Biochemist: The antibody Fv covers a patch of helices and adjoining loops on a bacterial nucleotidyltransferase substrate binding protein like protein.

The target sequence is: MLQKIHDKLEKLEKALEKLEFMLSKGIDKDRAYIDSSIQRFEFVFELFWKSLKAFLEYVGKPAIFPRQIFEEAYKGNLIDEEKTWLQMMKDRNQISHSYDESLADDIYNNIKTYLPILKGTFSKLKSLETDLVTNK

The starting Fv is: VH: EVQLLESGGGLVQPGGSLRLTCATSGFTFSSYSMSWVRQAPGKGLEWVSSYKGRNDETYYADSVKGRFTISRDNSKSTLSLHMNSLRAEDSALYFCAKLEKPPSGPYVIDSWGQGTLVTVSS VL: DIQMTQSPSTLSASVGDRVTITCRASQSILVFLAWYQQKPGKAPKLLIYTASKLQSGVPSRFSGSGSGTEFTLTISSLQPDDFATYYCQHSFMTPDTFGQGTKVEIK

A model of the two together, with the target as the first chain:
């Protein structure tokens, strides 16, 4: 059970590093950096809710759908805010339904504001995993 | 040094109202979440209400929900508990509590006031 | 709601004894448990947070352990200053309930 959490957090760390790297390259004229950043955000977002799902399963509170997972994770103090995560979900869904360069630019700017929250939440979940291992 | 000083307790009849105030110093008040915890004479600790500053969310024990309101004034660095429709079972020493957030976890009470006594006589 | 049950409710011990207090949660709270000490007429004082982490200024004879539903507070060698009532509290989800307390008395 803790190994499942560990494996997911390892993947999440790598995905976050790649997202941060792409965001650090800034804006490019041919849109390659913007499009890559959006794609890496989609990966990071998916890995995050799946990681939260693994923690919820560990406590015996399984949830299936991403919205439910964020609600239960907030109630159980796995994440510190719910509204921002639901906005991330909305942005992710908008990209999947239609692509528009103006929408993509707006989402790219939002991702820059999400990055500190993503990194802070990852650090919290990693610390929690460490504490769970230490207290076994 | 963190200081929490509760006031506003006293004797009140059932159905009455009181406003408790917690004056704080020694930390950046707006940066921390706060709680009220009560202890009936000779009894254990009971969580009453929390104010979580980041999201400005308020939380209440079922026993006080709808009757008590927690609020804060960042300009005065004060936490308040407005208590309405008081009952005999609300009689207790009311503590103001400062919350800290460990890296991995949820809030913990790292500082307590000395309490203010509320007596609801019937 | 998550109930927190402490055992024992009261224990008698002598200076130098190893004392263990147990806190049981009605469902998993991960490691989101704190221990408090309260002396008569005083406000509680934080001892342990996150199940096992010692608060600054608390003597190293205090330790905590556990995760999930079972937690312990241990005093390795009881001192005169340690005769008090001890409370656990979870903060996994609202309401953040306390255990009923364990009074440690001099034998």
């Amino acid at each position: 059970m803790l190994q499942k959490i560990h494996d997911k957090l390892e993947k999440l760390e790598k995905a976050l590093e790649k997202l941060e790297f792409m965001l650090s390259k800034g804006i490019d004229k041919d849109r390659a950096y913007i499009d890559s950043s959006i794609q890496r955000f989609e990966f990071v977002f998916e890995l995050f809710w799946k990681s939260l799902k693994a923690f919820l399963e560990y406590v015996g509170k399984p949830a299936i759908f991403p919205r439910q997972i964020f609600e239960e994770a907030y109630k159980g103090n796995l994440i510190d805010e719910e509204k921002t995560w639901l906005q991330m979900m909305k942005d992710r869904n908008q990209i999947s339904h239609s692509y528009d360069e103006s929408l993509a630019d707006d989402i790219y700017n939002n991702i820059k504001t999400y990055l500190p929250i993503l990194k802070g939440t990852f650090s919290k979940l990693k610390s929690l995993e460490t504490d769970l291992v230490t207290n076994k | 040094e963190v200081q929490l000083l509760e006031s506003g307790g006293g004797l009140v009849q059932p159905g009455g109202s009181l406003r408790l105030t917690c004056a704080t110093s020694g930390f950046t008040f707006s940066s921390y979440s706060m709680s009220w915890v009560r202890q009936a004479p000779g009894k254990g600790l009971e969580w009453v209400s929390s104010y979580k500053g980041r999201n400005d969310e308020t939380y209440y024990a079922d026993s006080v929900k709808g009757r008590f309101t927690i609020s804060r004034d960042n300009s005065k660095s004060t936490l308040s508990l407005h208590m309405n429709s008081l009952r005999a079972e609300d009689s207790a020493l009311y503590f103001c509590a400062k919350l800290e957030k460990p890296p991995s976890g949820p809030y913990v009470i790292d500082s307590w006031g000395q309490g203010t006594l509320v007596t609801v006589s019937s | 709601d998550i109930q927190m049950t402490q055992s024992p409710s009261t224990l008698s011990a002598s200076v130098g004894d190893r004392v263990t207090i147990t806190c049981r949660a009605s469902q998993s709270i991960l490691v989101f448990l704190a221990w408090y000490q309260q002396k008569p007429g005083k406000a509680p004082k934080l001892l342990i947070y996150t199940a096992s982490k010692l608060q600054s200024g608390v003597p190293s004879r205090f330790s905590g352990s556990g995760s999930g539903t079972e937690f312990t507070l241990t005093i390795s060698s009881l001192q005169p200053d340690d005769f008090a009532t001890y409370y656990c509290q979870h903060s996994f989800m609202t309401p953040d309930t306390f255990g009923q307390g364990t009074k440690v008395e001099i034998k």

How do they meet?

Structural biologist: All the structures here, like every gain, loss or tie, are computed rather than measured. Numbering runs sequentially along each chain. The light chain covers the target's hydrophobic Y58, V59, L128 and L132 and reaches N77, D131 and N135. The heavy chain's contacts include target Y74, N77 and D80.

Biochemist: What does light-chain T50P+F92L do?

Structural biologist: It is predicted to bind far worse than the start, which remains the incumbent. Originally, light-chain T50 rests against target D131, while light-chain F92 lies on target G76 and makes a backbone hydrogen bond to N77. The variant has no reliable pose. Proline may strain its loop, and leucine lacks the flat aromatic face.

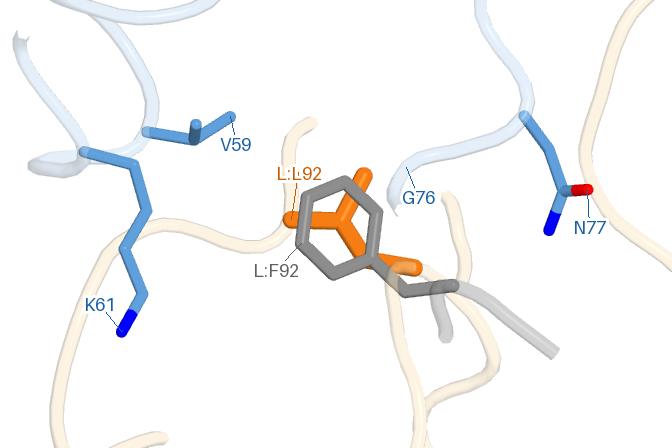
Light-chain F92L near target G76 and N77, with the old side chain gray, the new one orange and target residues blue. Throughout, dashed lines are the polar contacts of just the one model drawn; the discussion ignores those that don't recur across predictions.

Biochemist: And heavy-chain K101R+P102S?

Structural biologist: That pair is predicted to be neutral and is not kept. Arginine, like lysine, forms a salt bridge with target D80 while sitting near the positive target K124, so attraction and repulsion both persist. Neither residue at heavy-chain 102 makes a lasting contact.

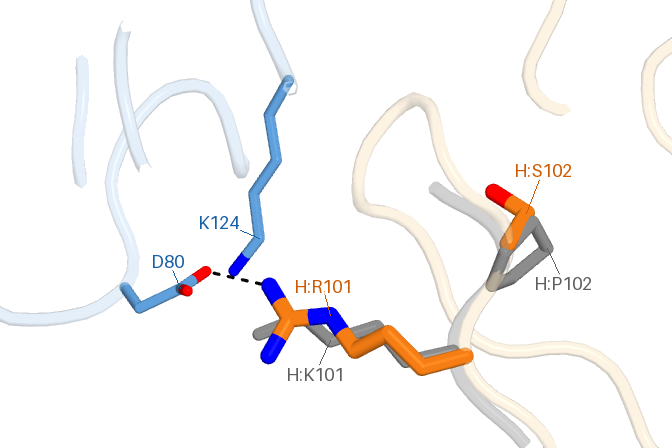
Heavy-chain K101R+P102S with target D80 and K124.

Biochemist: How about heavy-chain R54I+E57D?

Structural biologist: Computed binding is about the same, so the incumbent stays. The shorter aspartate keeps the hydrogen bond to target Y74 but loses glutamate's packing against it. Heavy-chain 54 has no stable contact in either form.

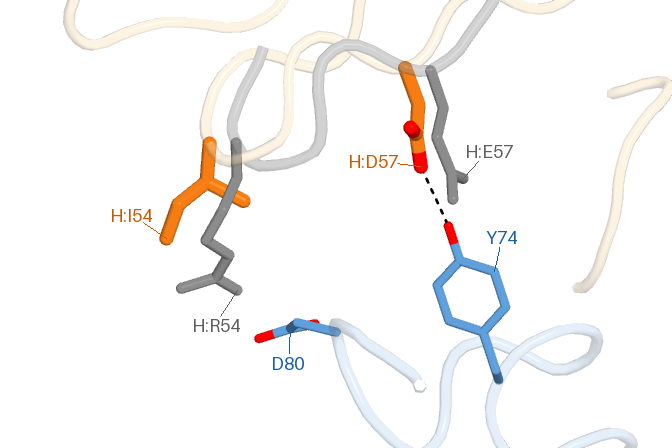
Heavy-chain R54I+E57D with target Y74 and D80.

Biochemist: What happens with heavy-chain N55D plus light-chain S91V?

Structural biologist: Computed binding goes down. Heavy-chain 55 shifts from grazing target E81 to grazing K83, and light-chain 91 keeps its backbone hydrogen bond to target N77. Elsewhere, packing is gained at target E81 and N135, while heavy-chain S104 leaves target L128. An added negative charge near the target's acidic loop may be unwelcome, but the contacts give no clear cause.

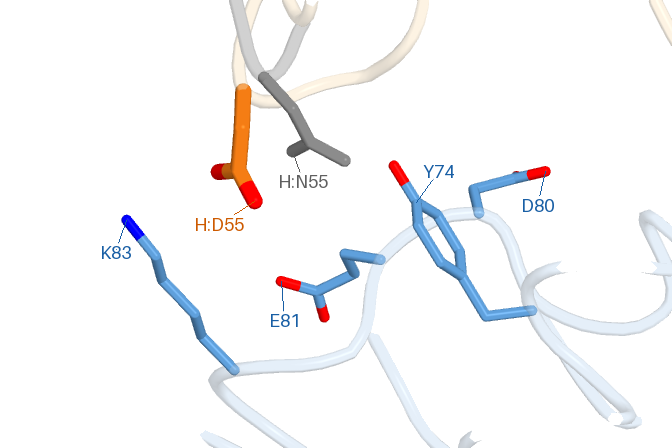
Heavy-chain N55D with target Y74, D80, E81 and K83.

Biochemist: And heavy-chain G53A+P106S?

Structural biologist: This is a better predicted binder and becomes the incumbent. Heavy-chain 53 has no persistent contact before or after, and serine gives up the proline's packing on target N77, so these contacts don't explain the gain. Alanine restricts a backbone and removing proline frees one, which may let the loops settle differently.

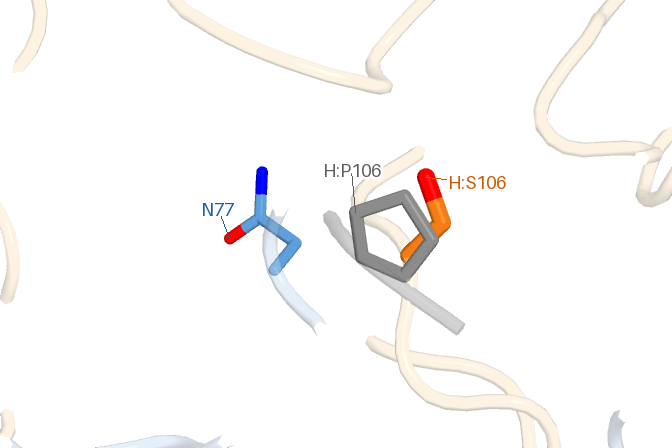
Heavy-chain P106S beside target N77.

Biochemist: On that background, what about heavy-chain R54I+D56G+E100S with light-chain I29V?

Structural biologist: It is expected to be a stronger binder, and all four mutations carry forward. Heavy-chain R54 by now lies against target D80 and E81, as does the isoleucine replacing it. The other three positions make no lasting contact. Heavy-chain K52 gains packing on target Y74 and hydrogen bonds to Y74 and the D80 backbone. Heavy-chain K101 leaves target D80 and K124, and heavy-chain S104 loses its bond to target D131. Removing two acidic side chains may suit this acidic surface, though no mutation can be credited alone.

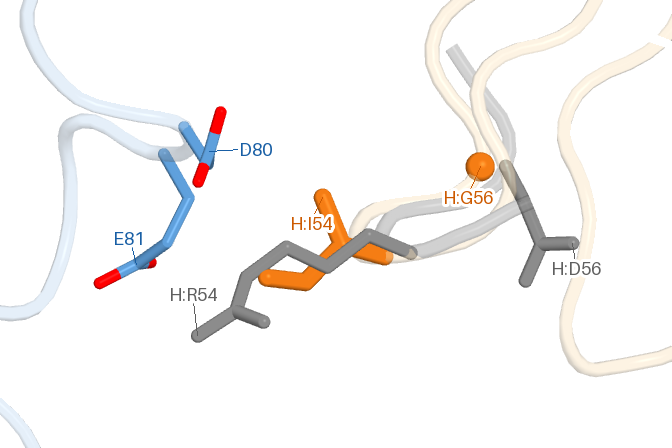
Heavy-chain R54I+D56G with target D80 and E81.

Biochemist: What of heavy-chain N55R with light-chain L30W+T50K+F92E?

Structural biologist: Computed binding goes down sharply, and the variant cannot be placed with confidence. In the incumbent, light-chain L30 nestles among target Y58, V59, L128 and L132, and light-chain F92 covers target V59 and G76. Tryptophan may be too bulky for the first site and glutamate too polar for the second. The heavy-chain N55 hydrogen bond to target Y74 and the light-chain T50 contact with target D131 are also at stake.

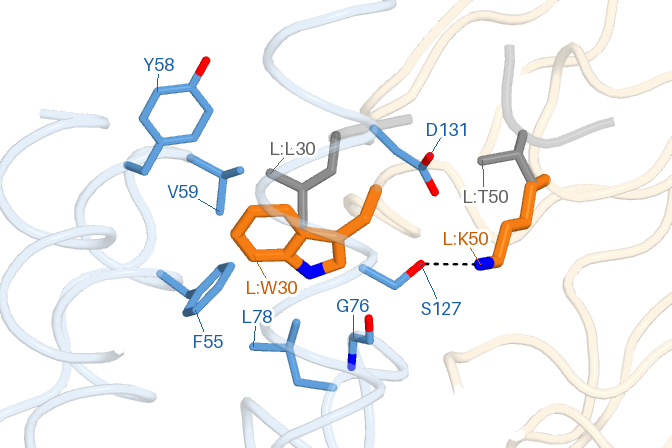
Light-chain L30W+T50K with target residues including Y58, V59 and D131.

Biochemist: How does heavy-chain K101R+P102S fare on the present incumbent?

Structural biologist: It is again predicted to be neutral and is left behind. Where lysine has no firm contact, arginine hydrogen-bonds to target N77 and forms a salt bridge with D80, close to K124. Heavy-chain S104 regains target S127, L128 and D131, but heavy-chain K52 lets go of target Y74 and D80. The two loops appear to trade contacts evenly.

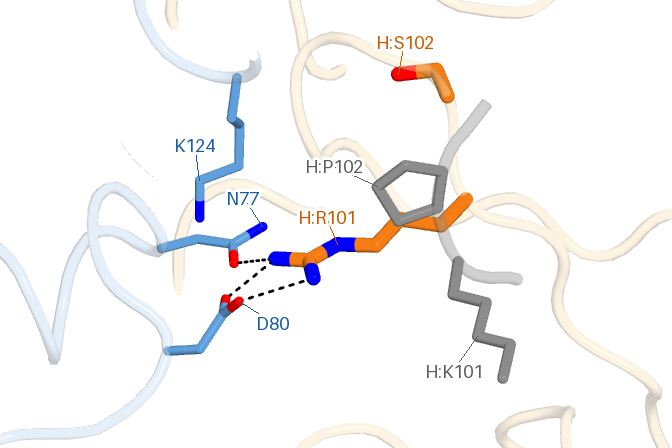
Heavy-chain K101R+P102S with target N77, D80 and K124.

Biochemist: And heavy-chain N55R+Y107V with light-chain S28F+F92L?

Structural biologist: That is a much poorer predicted binder, with no dependable pose. Heavy-chain Y107 leans on target N77 and hydrogen-bonds to D80, a bond valine's side chain cannot make. The other mutations alter residues touching target Y74, V59 and G76, so the damage could have several sources.

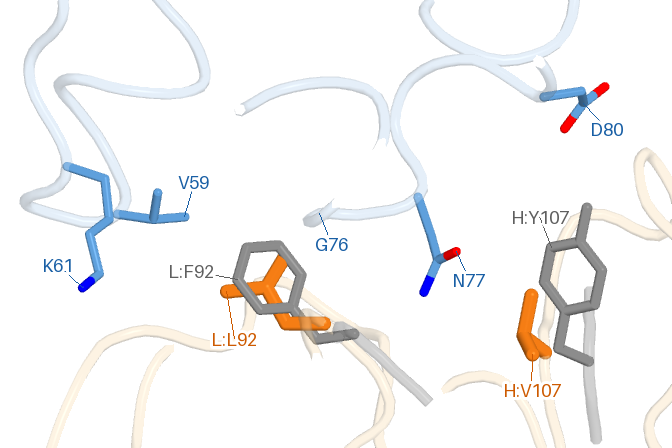
Light-chain F92L and heavy-chain Y107V with target V59, G76, N77 and D80.

Biochemist: What about heavy-chain K101R+V108S?

Structural biologist: It is predicted to be strongly deleterious. No convincing complex emerges, although neither original residue holds the target. Since K101R is tolerated alongside P102S, suspicion falls on V108S. The valine may support the loop next to heavy-chain Y107.

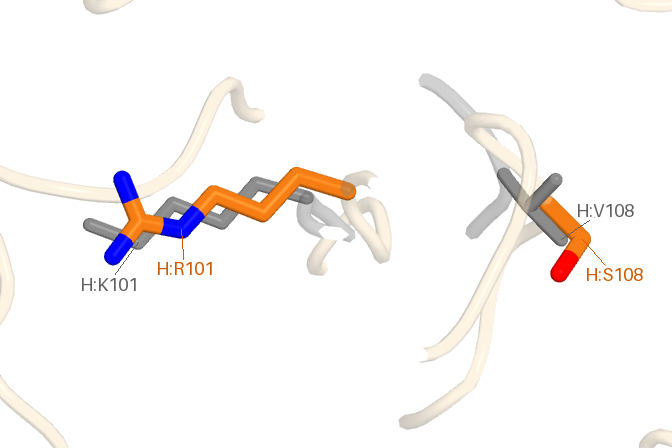
Heavy-chain K101R+V108S, with no target residue near enough to draw.

Biochemist: And heavy-chain S106P with light-chain A51H+S52Q+F92Y?

Structural biologist: This variant is predicted to bind far worse. Light-chain H51 gains packing and a hydrogen bond at target N135, but light-chain Q52 loses serine's bond there. Light-chain V31 and T50 also come away from target N135 and D131, respectively. Tyrosine preserves the contacts of light-chain F92, while the restored heavy-chain proline makes no stable contact. Larger residues may crowd the target helix, and the proline may undo part of the earlier gain.

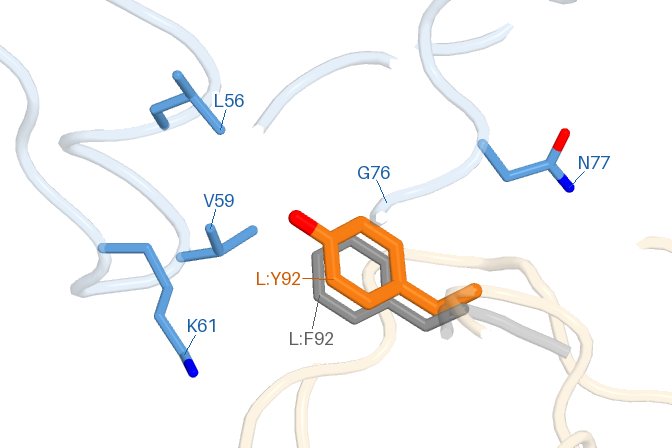
Light-chain F92Y with target V59, G76 and N77.

Biochemist: What comes of heavy-chain K52I+N55L with light-chain F32N+S52F?

Structural biologist: It is expected to be a far weaker binder, and its placement is uncertain. Both heavy-chain side chains lose the groups that hydrogen-bond to target Y74, and light-chain 52 loses its hydroxyl near target N135. Light-chain F32, which lies against target N77 and L128, becomes small and polar. Each swap plausibly mismatches its site.

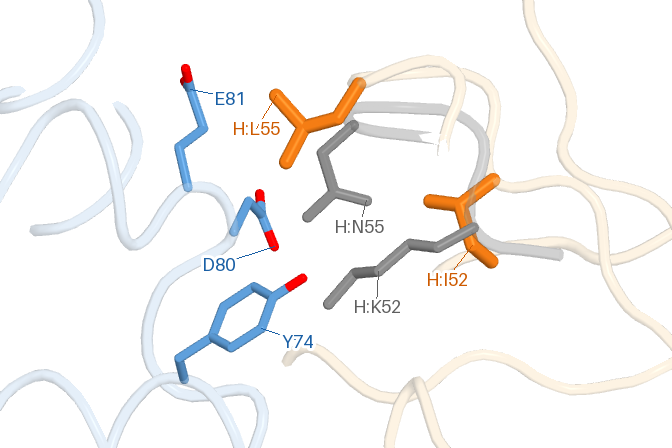
Heavy-chain K52I+N55L with target Y74, D80 and E81.

Biochemist: How about heavy-chain I54V+N55D with light-chain F32G+S91L?

Structural biologist: Computed binding goes down a long way. Glycine loses the phenylalanine's packing on target N77 and L128, and valine reaches target D80 but no longer E81. Heavy-chain D55 still bonds to target Y74, and the light-chain L91 backbone to target N77. Heavy-chain K52 and E57 lose their bonds to target Y74, as K52 turns to target N77 and heavy-chain K101 returns to target D80. The missing ring may leave a gap that this rearrangement cannot offset.

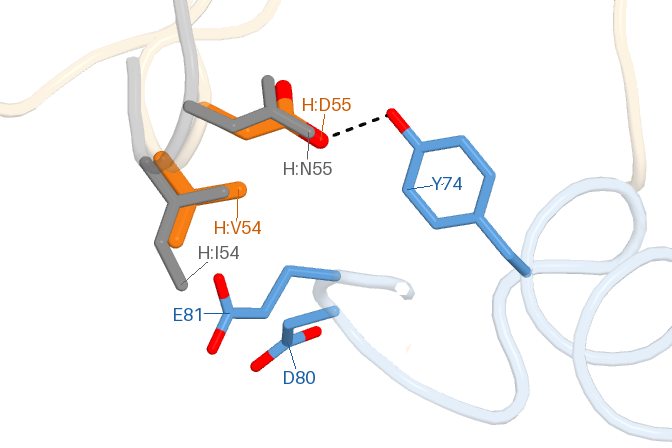
Heavy-chain I54V+N55D with target Y74, D80 and E81.

Biochemist: And heavy-chain K101R with light-chain D96E?

Structural biologist: It is a poorer predicted binder. Arginine again pairs with target D80 near K124, with heavy-chain S104 engaging and heavy-chain K52 withdrawing. A similar trade is neutral alongside P102S, so the longer glutamate may be responsible. Light-chain 96 has no lasting target contact either way, so any effect is probably indirect.

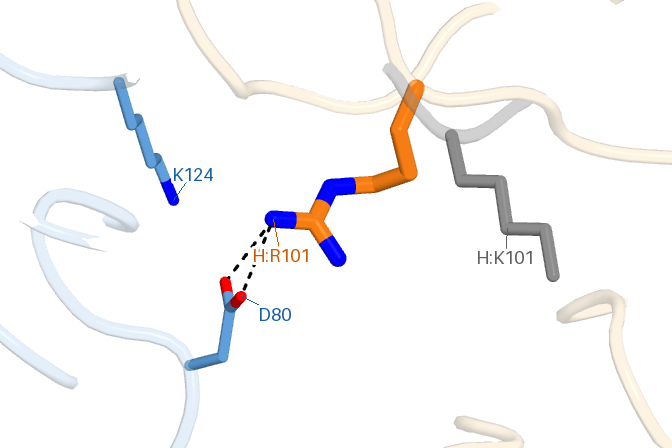
Heavy-chain K101R with target D80 and K124.

Biochemist: What about heavy-chain E57K+Y107R with light-chain V31D+S91G?

Structural biologist: The set is predicted to be highly deleterious, leaving no trustworthy pose. Light-chain V31 sits against target D131, L132 and N135, where aspartate would face a like charge and a hydrophobic side chain. E57K reverses a charge at target Y74, Y107R removes a ring from target N77, and glycine may loosen the light-chain backbone that bonds to N77.

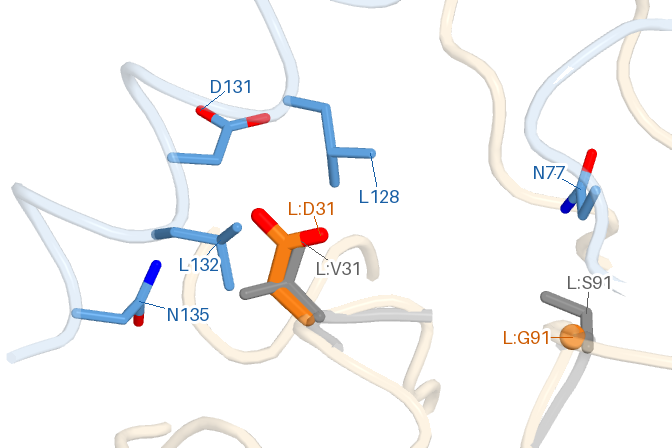
Light-chain V31D+S91G laid onto the incumbent's pose, with target N77, D131, L132 and N135.

Biochemist: Which design is best overall?

Structural biologist: The one carrying heavy-chain G53A+R54I+D56G+E100S+P106S and light-chain I29V. It is predicted to bind far better than the start, with a confidently modelled interface.

Its sequence is: VH: EVQLLESGGGLVQPGGSLRLTCATSGFTFSSYSMSWVRQAPGKGLEWVSSYKAINGETYYADSVKGRFTISRDNSKSTLSLHMNSLRAEDSALYFCAKLSKPPSGSYVIDSWGQGTLVTVSS VL: DIQMTQSPSTLSASVGDRVTITCRASQSVLVFLAWYQQKPGKAPKLLIYTASKLQSGVPSRFSGSGSGTEFTLTISSLQPDDFATYYCQHSFMTPDTFGQGTKVEIK

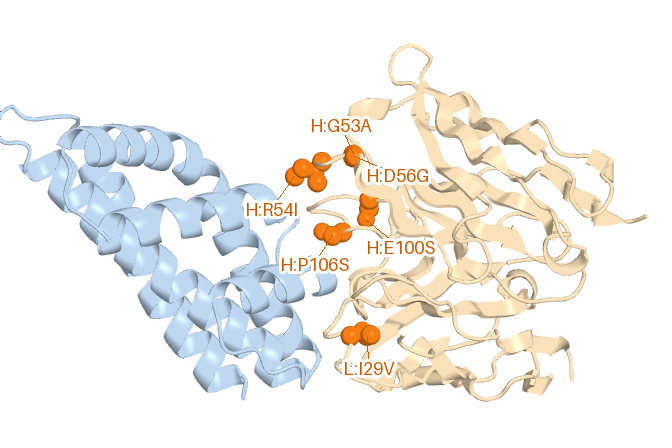
The final complex, with the target pale blue, the binder pale orange and side chains that differ from the start as orange spheres.

Biochemist: So what does this target want from a binder?

Structural biologist: On the light chain, the predictions favor aliphatic L30 and V31 and aromatic F32 and F92 over the patch around target V59, G76, L128 and L132. Polar contacts border it: light-chain S52 to target N135, light-chain K53 to target D131, and the backbone of light-chain 91 and 92 to target N77.

On the heavy chain, they favor hydrogen-bonding K52, N55, E57 and Y59 around target Y74, I54 against target D80 and E81, and Y107 spanning target N77 and D80.

The predicted gains come from combinations of mostly small residues beside these contact positions, whereas restoring the salt bridge to target D80 brings no computed advantage. The predictions disfavor replacing the aromatic residues, adding bulk or negative charge over the hydrophobic patch, stripping the polar groups around target Y74, and making heavy-chain V108 polar, though each warning rests on variants with several mutations.